Shaping a nanobody against a Nitrosotalea Fido domain protein

A lysine projects from a helix on our target, a Fido domain-containing protein from Nitrosotalea, offering both a greasy stalk and a charged tip. Nearby lie glutamates, a hydrophobic patch and several arginines. All structures and binding changes here come from computation, with nothing measured.

Target: MPINHTMYKKVEAMQIRYLEKSLVIELNKKIIVEWNERHPELPEYISESGSGLDEVLSIVEKTGNDEVDHKDKIIVKAAHLLGGIPWAQSFSGANKRTAILSTTIFLRRNGLSIKFPPEEQRELRQLLFKIQEERGGLQTEIIDRLILYIRKNTKPL

Starting nanobody: QVQLVESGGGLVQTGGSLRLSCAASGRTFLLFAMGWFRQAPGKEREFVSSINWYTEETFYANSVKGRFTISRDNAKNTVYLQMNSLKAEDTAVYYCAAVTSFEADYRDPSSYSYWGQGTQVTVSS

Modelled complex:
Amino acid sequence: MPINHTMYKKVEAMQIRYLEKSLVIELNKKIIVEWNERHPELPEYISESGSGLDEVLSIVEKTGNDEVDHKDKIIVKAAHLLGGIPWAQSFSGANKRTAILSTTIFLRRNGLSIKFPPEEQRELRQLLFKIQEERGGLQTEIIDRLILYIRKNTKPL
Amino acid sequence: QVQLVESGGGLVQTGGSLRLSCAASGRTFLLFAMGWFRQAPGKEREFVSSINWYTEETFYANSVKGRFTISRDNAKNTVYLQMNSLKAEDTAVYYCAAVTSFEADYRDPSSYSYWGQGTQVTVSS
């Protein structure tokens, strides 16, 4: 049976809008340039990341697809983006800040808003530090905690 | 640090169309969004439309929804405002503006750091 026009439009409307690699690289550059202007005595090097970021973005596309709720698909993917960038050390600097901004933009492209309450910023920074220090595969336990963090702090636009 | 130049204004009849352009130059990597405001004589500057560079979200004032469409050309750092079904109350100087903060309220003119000089749109019967 061919998919009718109504079903086809519904499937297209639920497509997830991913970030392109070039966008993430641009965000990292903006963060570092802003830092270097505020802190000329402690400049950070801007480098292009290749293999690490490609792997992270591939993981983001492949994860979460079996979740029943569309919002949960987005949240699982967001957690992998948020944790994946520092885990892979995709950039020479500003990996955690780039992950936070990239994840914020990804969520908004997909109809969700996230807040980072000051009282919870320590927990987030500790999780991102731990996942950055792990040298094996992307740790499921830490990703699960990032999923819970994002779910708690995210609401519809 | 950023310069904005509007173009495409002019005189048009009620029901007609115009397309405004705004080209950004200089340190354009600072920008998170661009938008359009308008000001009729004796009135305060009011929000018309905006577009975010990274989320691709668009916003419209209720008075222009369905008639105006904002779009961008990322390669040229240019935004466009397609204005259709123009009415006498659309007569104003139209200003392009740009935001450098991701968390800005894009409907609030105080959120915009850079402004163009304006282009006149006049809608006559």
């Amino acid at each position: 049976m061919p998919i009718n026009h109504t079903m086809y439009k519904k499937v297209e409307a639920m497509q997830i809008r991913y970030l392109e690699k070039s966008l993430v690289i641009e965000l990292n550059k903006k963060i570092i340039v802003e830092w270097n202007e505020r802190h000329p005595e402690l400049p950070e090097y801007i480098s292009e990341s290749g293999s690490g970021l490609d792997e992270v973005l591939s993981i983001v596309e492949k994860t979460g697809n079996d979740e029943v709720d569309h919002k949960d698909k987005i949240i699982v993917k967001a957690a992998h983006l948020l944790g994946g960038i520092p885990w892979a050390q995709s950039f020479s600097g500003a990996n955690k800040r780039t992950a936070i901004l990239s994840t914020t933009i990804f969520l908004r492209r997909n109809g969700l808003s996230i807040k980072f309450p000051p009282e919870e910023q320590r927990e987030l920074r500790q999780l991102l530090f731990k996942i950055q220090e792990e040298r094996g595969g992307l740790q499921t336990e830490i990703i699960d905690r990032l999923i819970l963090y994002i779910r708690k702090n995210t609401k519809p636009l | 640090q950023v310069q904005l130049v509007e173009s495409g204004g002019g005189l048009v009849q009620t029901g007609g169309s115009l397309r405004l352009s705004c080209a950004a130059s200089g340190r354009t990597f600072l920008l998170f969004a661009m938008g359009w405001f308008r000001q009729a004589p004796g009135k305060e500057r009011e929000f018309v439309s905006s577009i975010n560079w990274y989320t691709e979200e668009t916003f419209y004032a209720n008075s222009v929804k369905g008639r105006f469409t904002i779009s961008r050309d990322n390669a040229k750092n240019t935004v466009y405002l397609q204005m259709n079904s123009l009415k006498a109350e659309d007569t104003a100087v139209y200003y392009c503006a740009a935001v450098t903060s991701f968390e800005a309220d894009y409907r609030d003119p105080s959120s915009y750091s850079y402004w163009g000089q304006g282009t006149q749109v006049t809608v006559s019967s």

Numbering runs sequentially along each chain, without an antibody scheme. The binder's CDR1 loop meets that lysine, target K30, while CDR2 and CDR3 share the patch around target I105. Each round makes substitutions in the working design, the best so far, which stays unchanged unless they are carried forward.

Round 1. Problem: Does A33->G + T100->K + Y112->F damage the interface? Solution: No, it is predicted to benefit binding, and all three carry forward. Neither CDR1 position 33 nor the two CDR3 positions steadily touch the target, before or after. Binder L30 now rests against target V33, so the loops may have settled differently, though no single substitution can take credit.

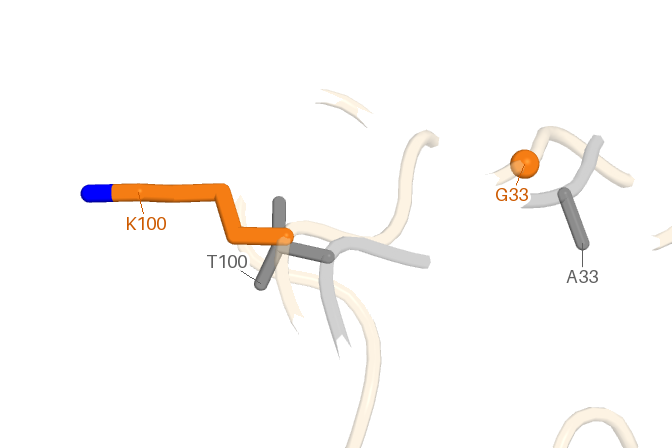
T100->K and A33->G, with no target residue close enough to draw; close-ups show old side chains in gray, new ones in orange and target residues in blue. In every panel, a dashed line is a polar contact in that particular model; a bond that most other predictions lack is treated as absent in the text.

Round 2. Problem: Is F29->Y + L31->I + E57->L worse at binding than the working design? Solution: Yes, it is predicted to be worse. In CDR1, both positions keep their backbone hydrogen bonds to target K30, but Y29 packs only against target V33, whereas F29 also covered E26, K29 and K30. Binder L30 leaves V33. In CDR2, uncharged L57 gives up the salt bridge to target R108 and just grazes L157. Binder E103 picks up R108, apparently without making good the losses.

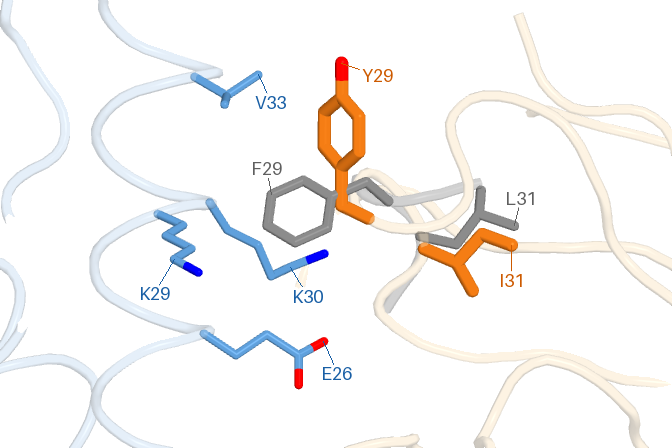
F29->Y and L31->I beside target E26, K29, K30 and V33.

Round 3. Problem: Should S101->R count as a gain-of-binding variant? Solution: Yes, it gains in predicted binding and joins the working design. Neither serine nor arginine at this CDR3 position holds a steady target contact, so the contacts leave the gain unexplained.

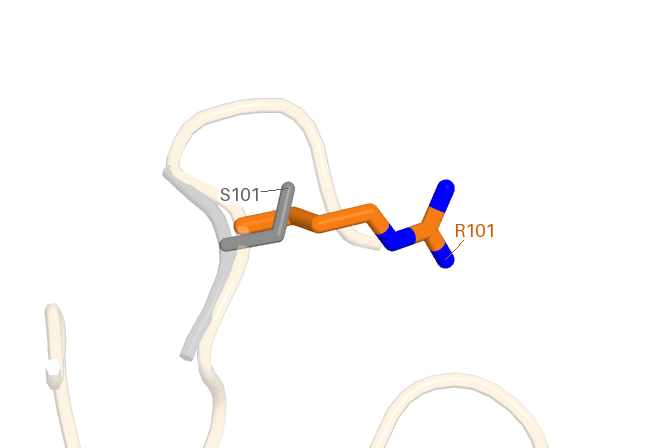
S101->R, with no target residue near enough to show.

Round 4. Problem: As we decide what to keep, should F32->Y + S113->D bind worse than the working design? Solution: No, it is expected to bind better, and both carry forward. Binder F32 lay against target K30 and L101. Tyrosine keeps the K30 contact, drops L101 and hydrogen-bonds to target E34, while binder L30 comes off K30. A hydroxyl meeting a carboxylate plausibly helps, but CDR3 position 113, with no steady contact either way, may also contribute.

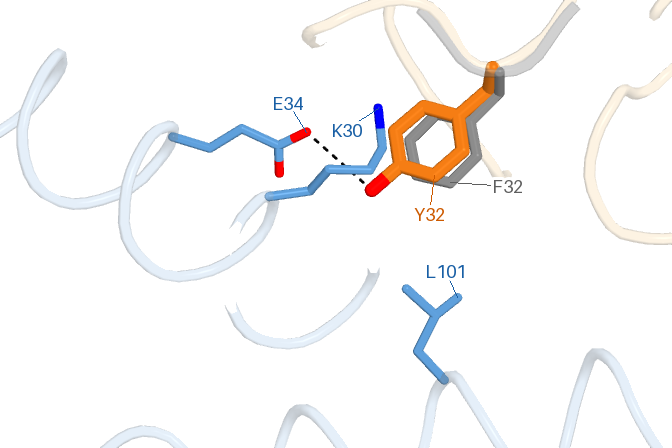
F32->Y with target K30, E34 and L101.

Round 5. Problem: Does R27->K + Y54->F + T55->W harm the interface? Solution: Yes, predicted binding suffers badly, and no reliable pose emerges. Binder R27 formed a salt bridge with target E37, and lysine keeps the charge with less reach. In CDR2, phenylalanine lacks the hydroxyl Y54 offered target E26, and tryptophan may crowd the spot where T55 met target I105 and R108.

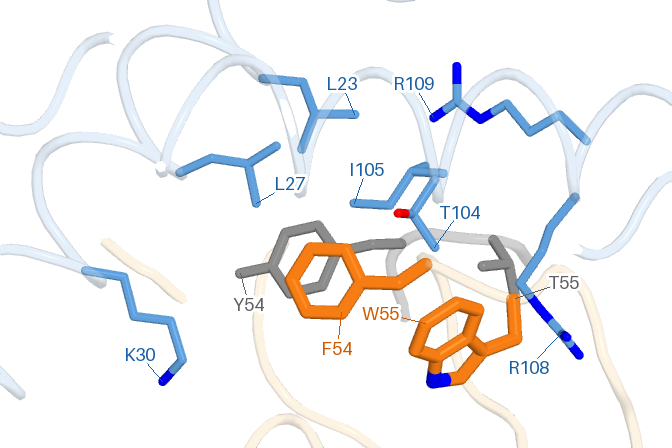
Y54->F and T55->W among target L23, L27, K30, T104, I105, R108 and R109.

Round 6. Problem: Is Y54->T + F102->M a poorer binder than the working design? Solution: Yes, far poorer in the prediction. T54 keeps target L23, I105 and the backbone bond to R109, but loses E26, L27 and K30. In CDR3, M102 holds target L101 and I105 but loses T104. Binder Y32 also releases E34, and binder E56, now against R109, nears the like-charged target E20. The two rings probably filled this surface better.

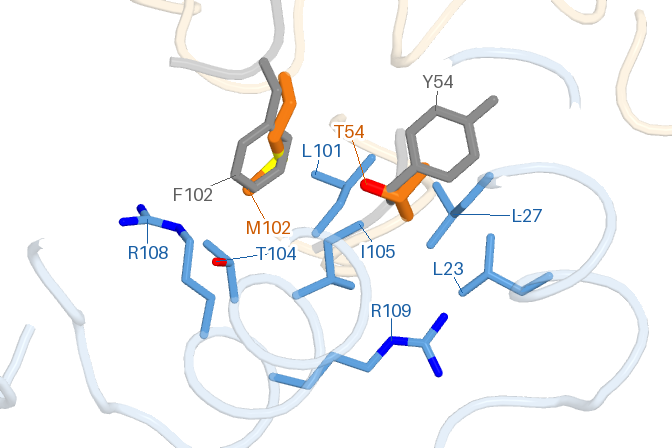
Y54->T and F102->M with target L23, L27, L101, T104, I105, R108 and R109.

Round 7. Problem: Is L30->Y + Y32->F + E57->T a gain-of-binding variant? Solution: No, it loses heavily in predicted binding, and its placement is uncertain. It enlarges the side chain against target V33 and removes the groups that paired with target E34 and R108. Earlier designs tolerated F32, which casts suspicion on the other two substitutions or the combination.

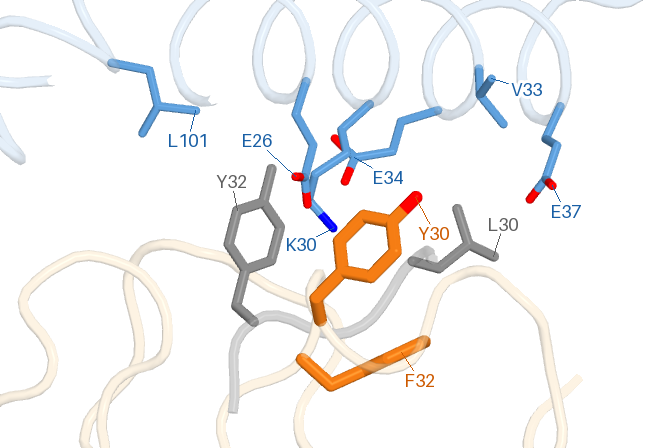
L30->Y and Y32->F, laid onto the earlier pose, with target E26, K30, V33, E34, E37 and L101.

Round 8. Problem: Before we choose, should G33->A bind worse than the working design? Solution: Yes, it is expected to bind far worse, with no dependable pose. Binder G33 has no steady target contact, and the starting design docked with alanine here. Perhaps the loops, as since altered, need glycine's small size or flexibility.

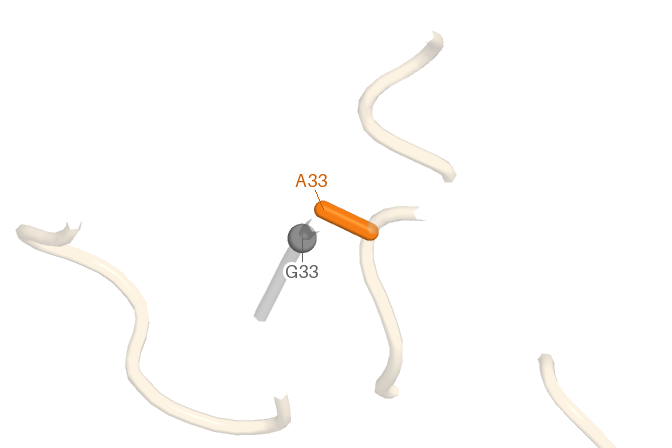
G33->A, with no target residue within drawing range.

Round 9. Problem: Does R27->S + Y32->N + E57->Y damage the interface? Solution: Yes, modelled binding suffers greatly, and the binder finds no convincing position. The charges that paired with target E37 and R108 both disappear, as does the ring against target K30. Any of these losses could matter.

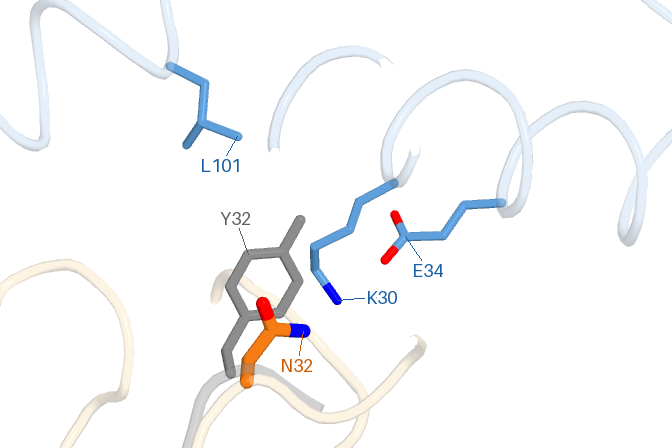
Y32->N near target K30, E34 and L101.

Round 10. Problem: Does L31->D + E57->H + F102->S bind worse than the working design? Solution: Yes, far worse by prediction, with the pose unresolved. Binder L31 bonded to target K30 through its backbone, and aspartate adds a negative charge near target E26. Histidine cannot replace the acid facing target R108, and serine is probably too small and polar to cover target L101, T104 and I105.

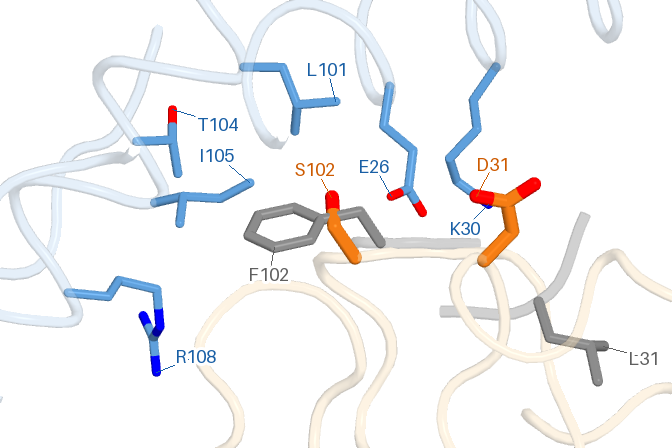
F102->S and L31->D, laid onto the earlier pose, with target E26, K30, L101, T104, I105 and R108.

Round 11. Problem: Should T28->A + A104->G + D105->N be considered a gain? Solution: No, computed binding falls sharply, and no trustworthy pose remains. None of these binder residues, one in CDR1 and two in CDR3, steadily touched the target. Contacts offer no explanation, though loop shape might.

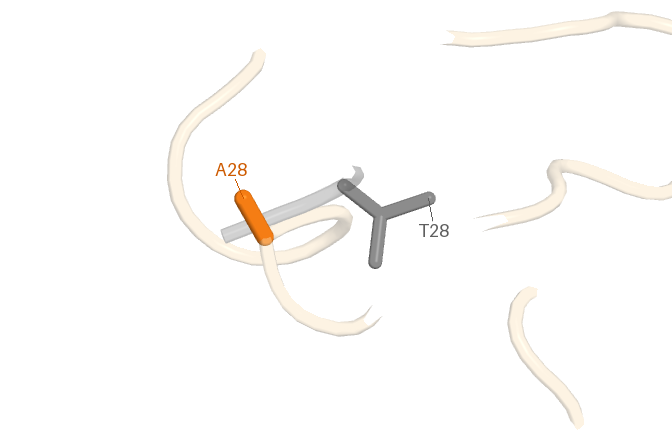
T28->A, laid onto the earlier pose, with no target residue close enough to draw.

Round 12. Problem: In weighing what to keep, should we expect T55->W to bind worse? Solution: Yes, predicted binding is far worse, without a credible pose. Binder T55 nestles against target I105 and R108, where a large indole probably does not fit. This substitution alone could account for round 5.

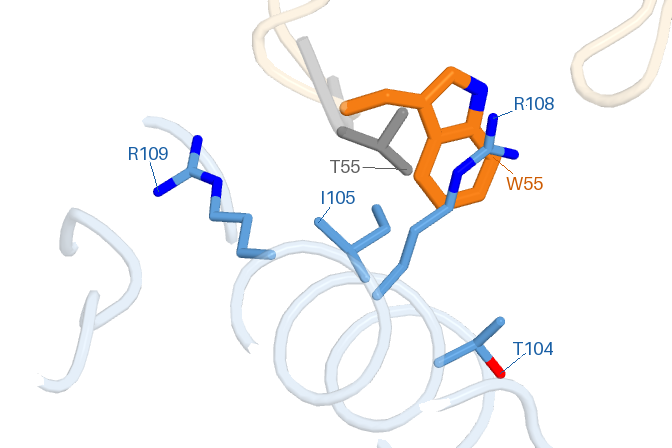
T55->W beside target T104, I105, R108 and R109.

Round 13. Problem: Does L31->P + E103->D + D113->N hurt the interface? Solution: Yes, predicted binding suffers severely. P31 loses the backbone bond to target K30 and only brushes it. Binder F29 lets go of K30 and V33, and binder R27 of E37, suggesting that rigid proline distorts CDR1. In CDR3, D103 loses a faint touch on target T104 and position 113 stays out of contact, though either could contribute.

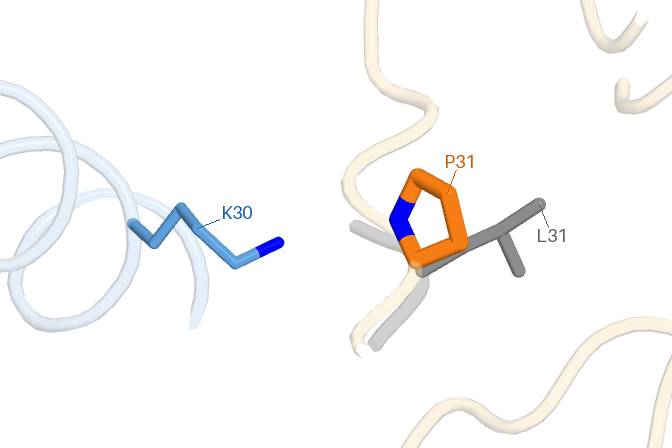
L31->P next to target K30.

Round 14. Problem: Is R27->P worse at binding than the working design? Solution: Yes, it is modelled as worse. The salt bridge to target E37 goes, along with binder L31's bond to K30, Y32's bond to E34 and Y54's packing against K30. Binder Y32 gains target L101 and F102 gains R108, seemingly too little to compensate. Both the lost charge and a stiffer backbone may be responsible.

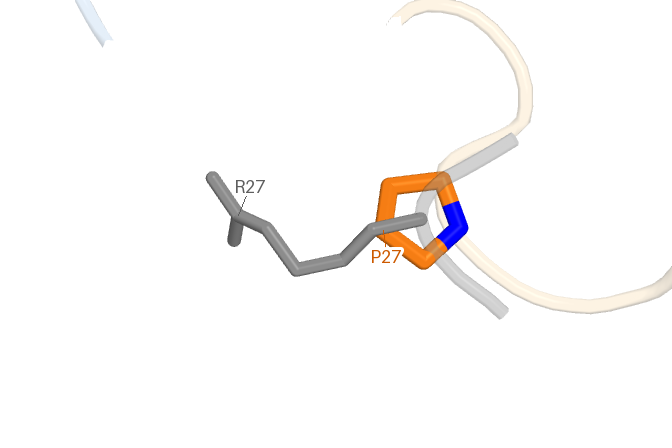
R27->P, with the old binder laid onto the new pose and no target residue near enough to show.

Round 15. Problem: Does Y32->M + Y54->F + T55->R count as a gain-of-binding variant? Solution: No, predicted binding drops steeply, and the docking is unreliable. The hydroxyls that served target E34 and E26 are both gone. Arginine also brings bulk and positive charge beside target R108 and R109, a likely mismatch.

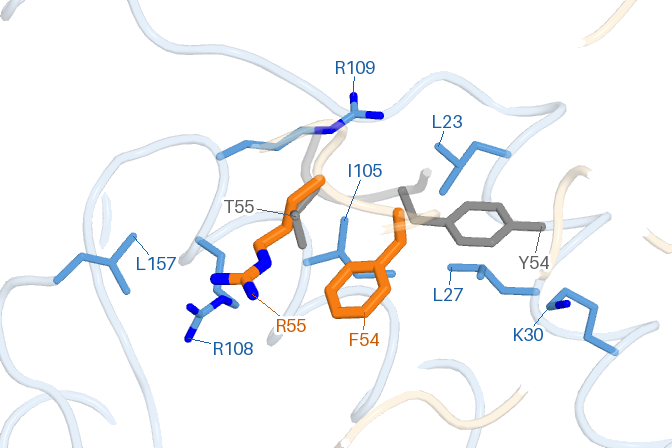
Y54->F and T55->R, laid onto the earlier pose, with target L23, L27, K30, I105, R108, R109 and L157.

Round 16. Problem: As we sort designs, should T55->V + F102->A bind worse than the working design? Solution: Yes, it is expected to be far worse, with no settled pose. Valine matches threonine's size against target I105 and R108 but lacks its hydroxyl. Alanine removes the ring covering target L101, T104 and I105, perhaps the larger loss, though the two are not separated here.

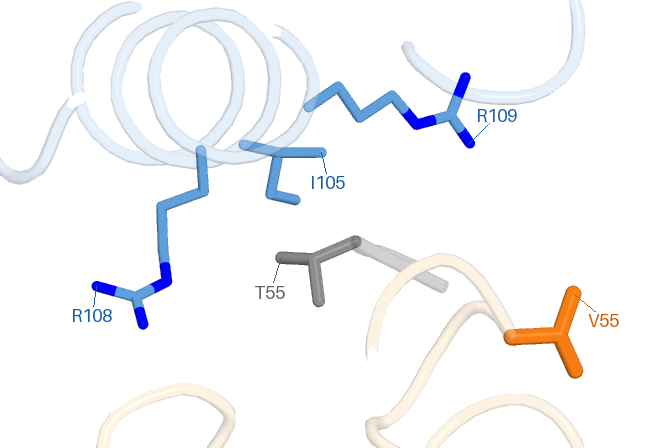
T55->V, laid onto the earlier pose, with target I105, R108 and R109.

Round 17. Problem: Does E103->S damage the interface? Solution: Yes, modelled binding suffers greatly, and no firm pose is found. Binder E103 only skims target T104, too little to explain this. Its charge may complement nearby target R108, or its side chain may support CDR3.

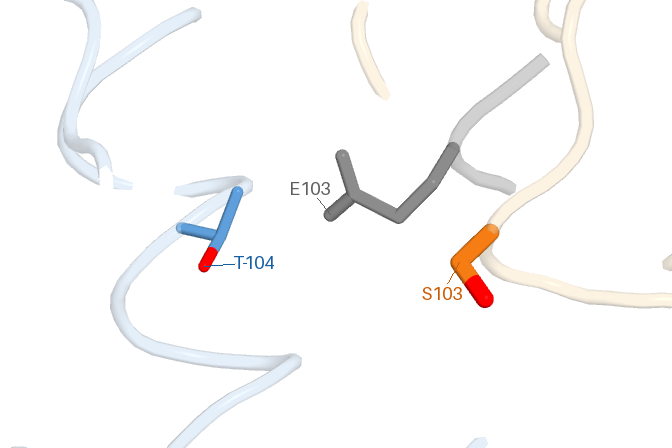
E103->S near target T104.

The best design overall comes from round 4 and carries A33->G + T100->K + S101->R + Y112->F + F32->Y + S113->D. Its predicted binding is far better than the start's, with moderate confidence in the interface.

Final nanobody: QVQLVESGGGLVQTGGSLRLSCAASGRTFLLYGMGWFRQAPGKEREFVSSINWYTEETFYANSVKGRFTISRDNAKNTVYLQMNSLKAEDTAVYYCAAVKRFEADYRDPSSFDYWGQGTQVTVSS

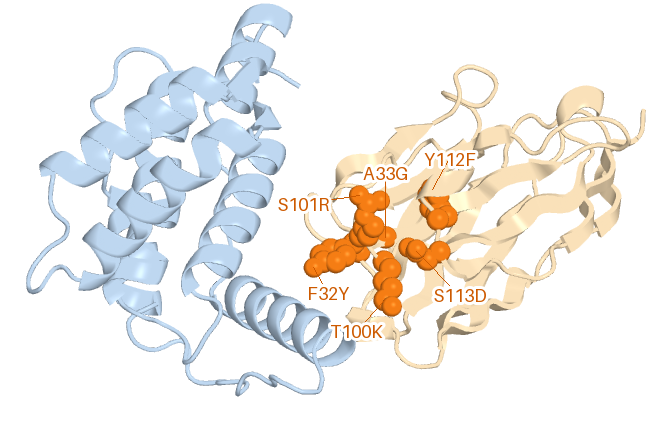
The final complex, with the target pale blue, the binder pale orange and side chains that differ from the start as orange spheres.

So what does this target want? The predictions favor a CDR1 that wraps target K30, with backbone bonds from binder F29 and L31, hydrophobic F29 and L30 against V33, and Y32 reaching E34. They favor aromatic rings at binder 54 and 102 over the patch around target I105, with Y54's hydroxyl toward E26 and a compact threonine at 55. Complementary charges line the rim: binder R27 for target E37, E56 for R17 and R109, and E57 for R108. Many of these preferences are inferred from combined substitutions, while single ones support keeping binder R27, G33, T55, R101 and E103. The predictions argue against prolines in CDR1, bulk at 55, smaller replacements for the rings and lost salt bridges, and they warn against assuming that a residue with little target contact is free to change.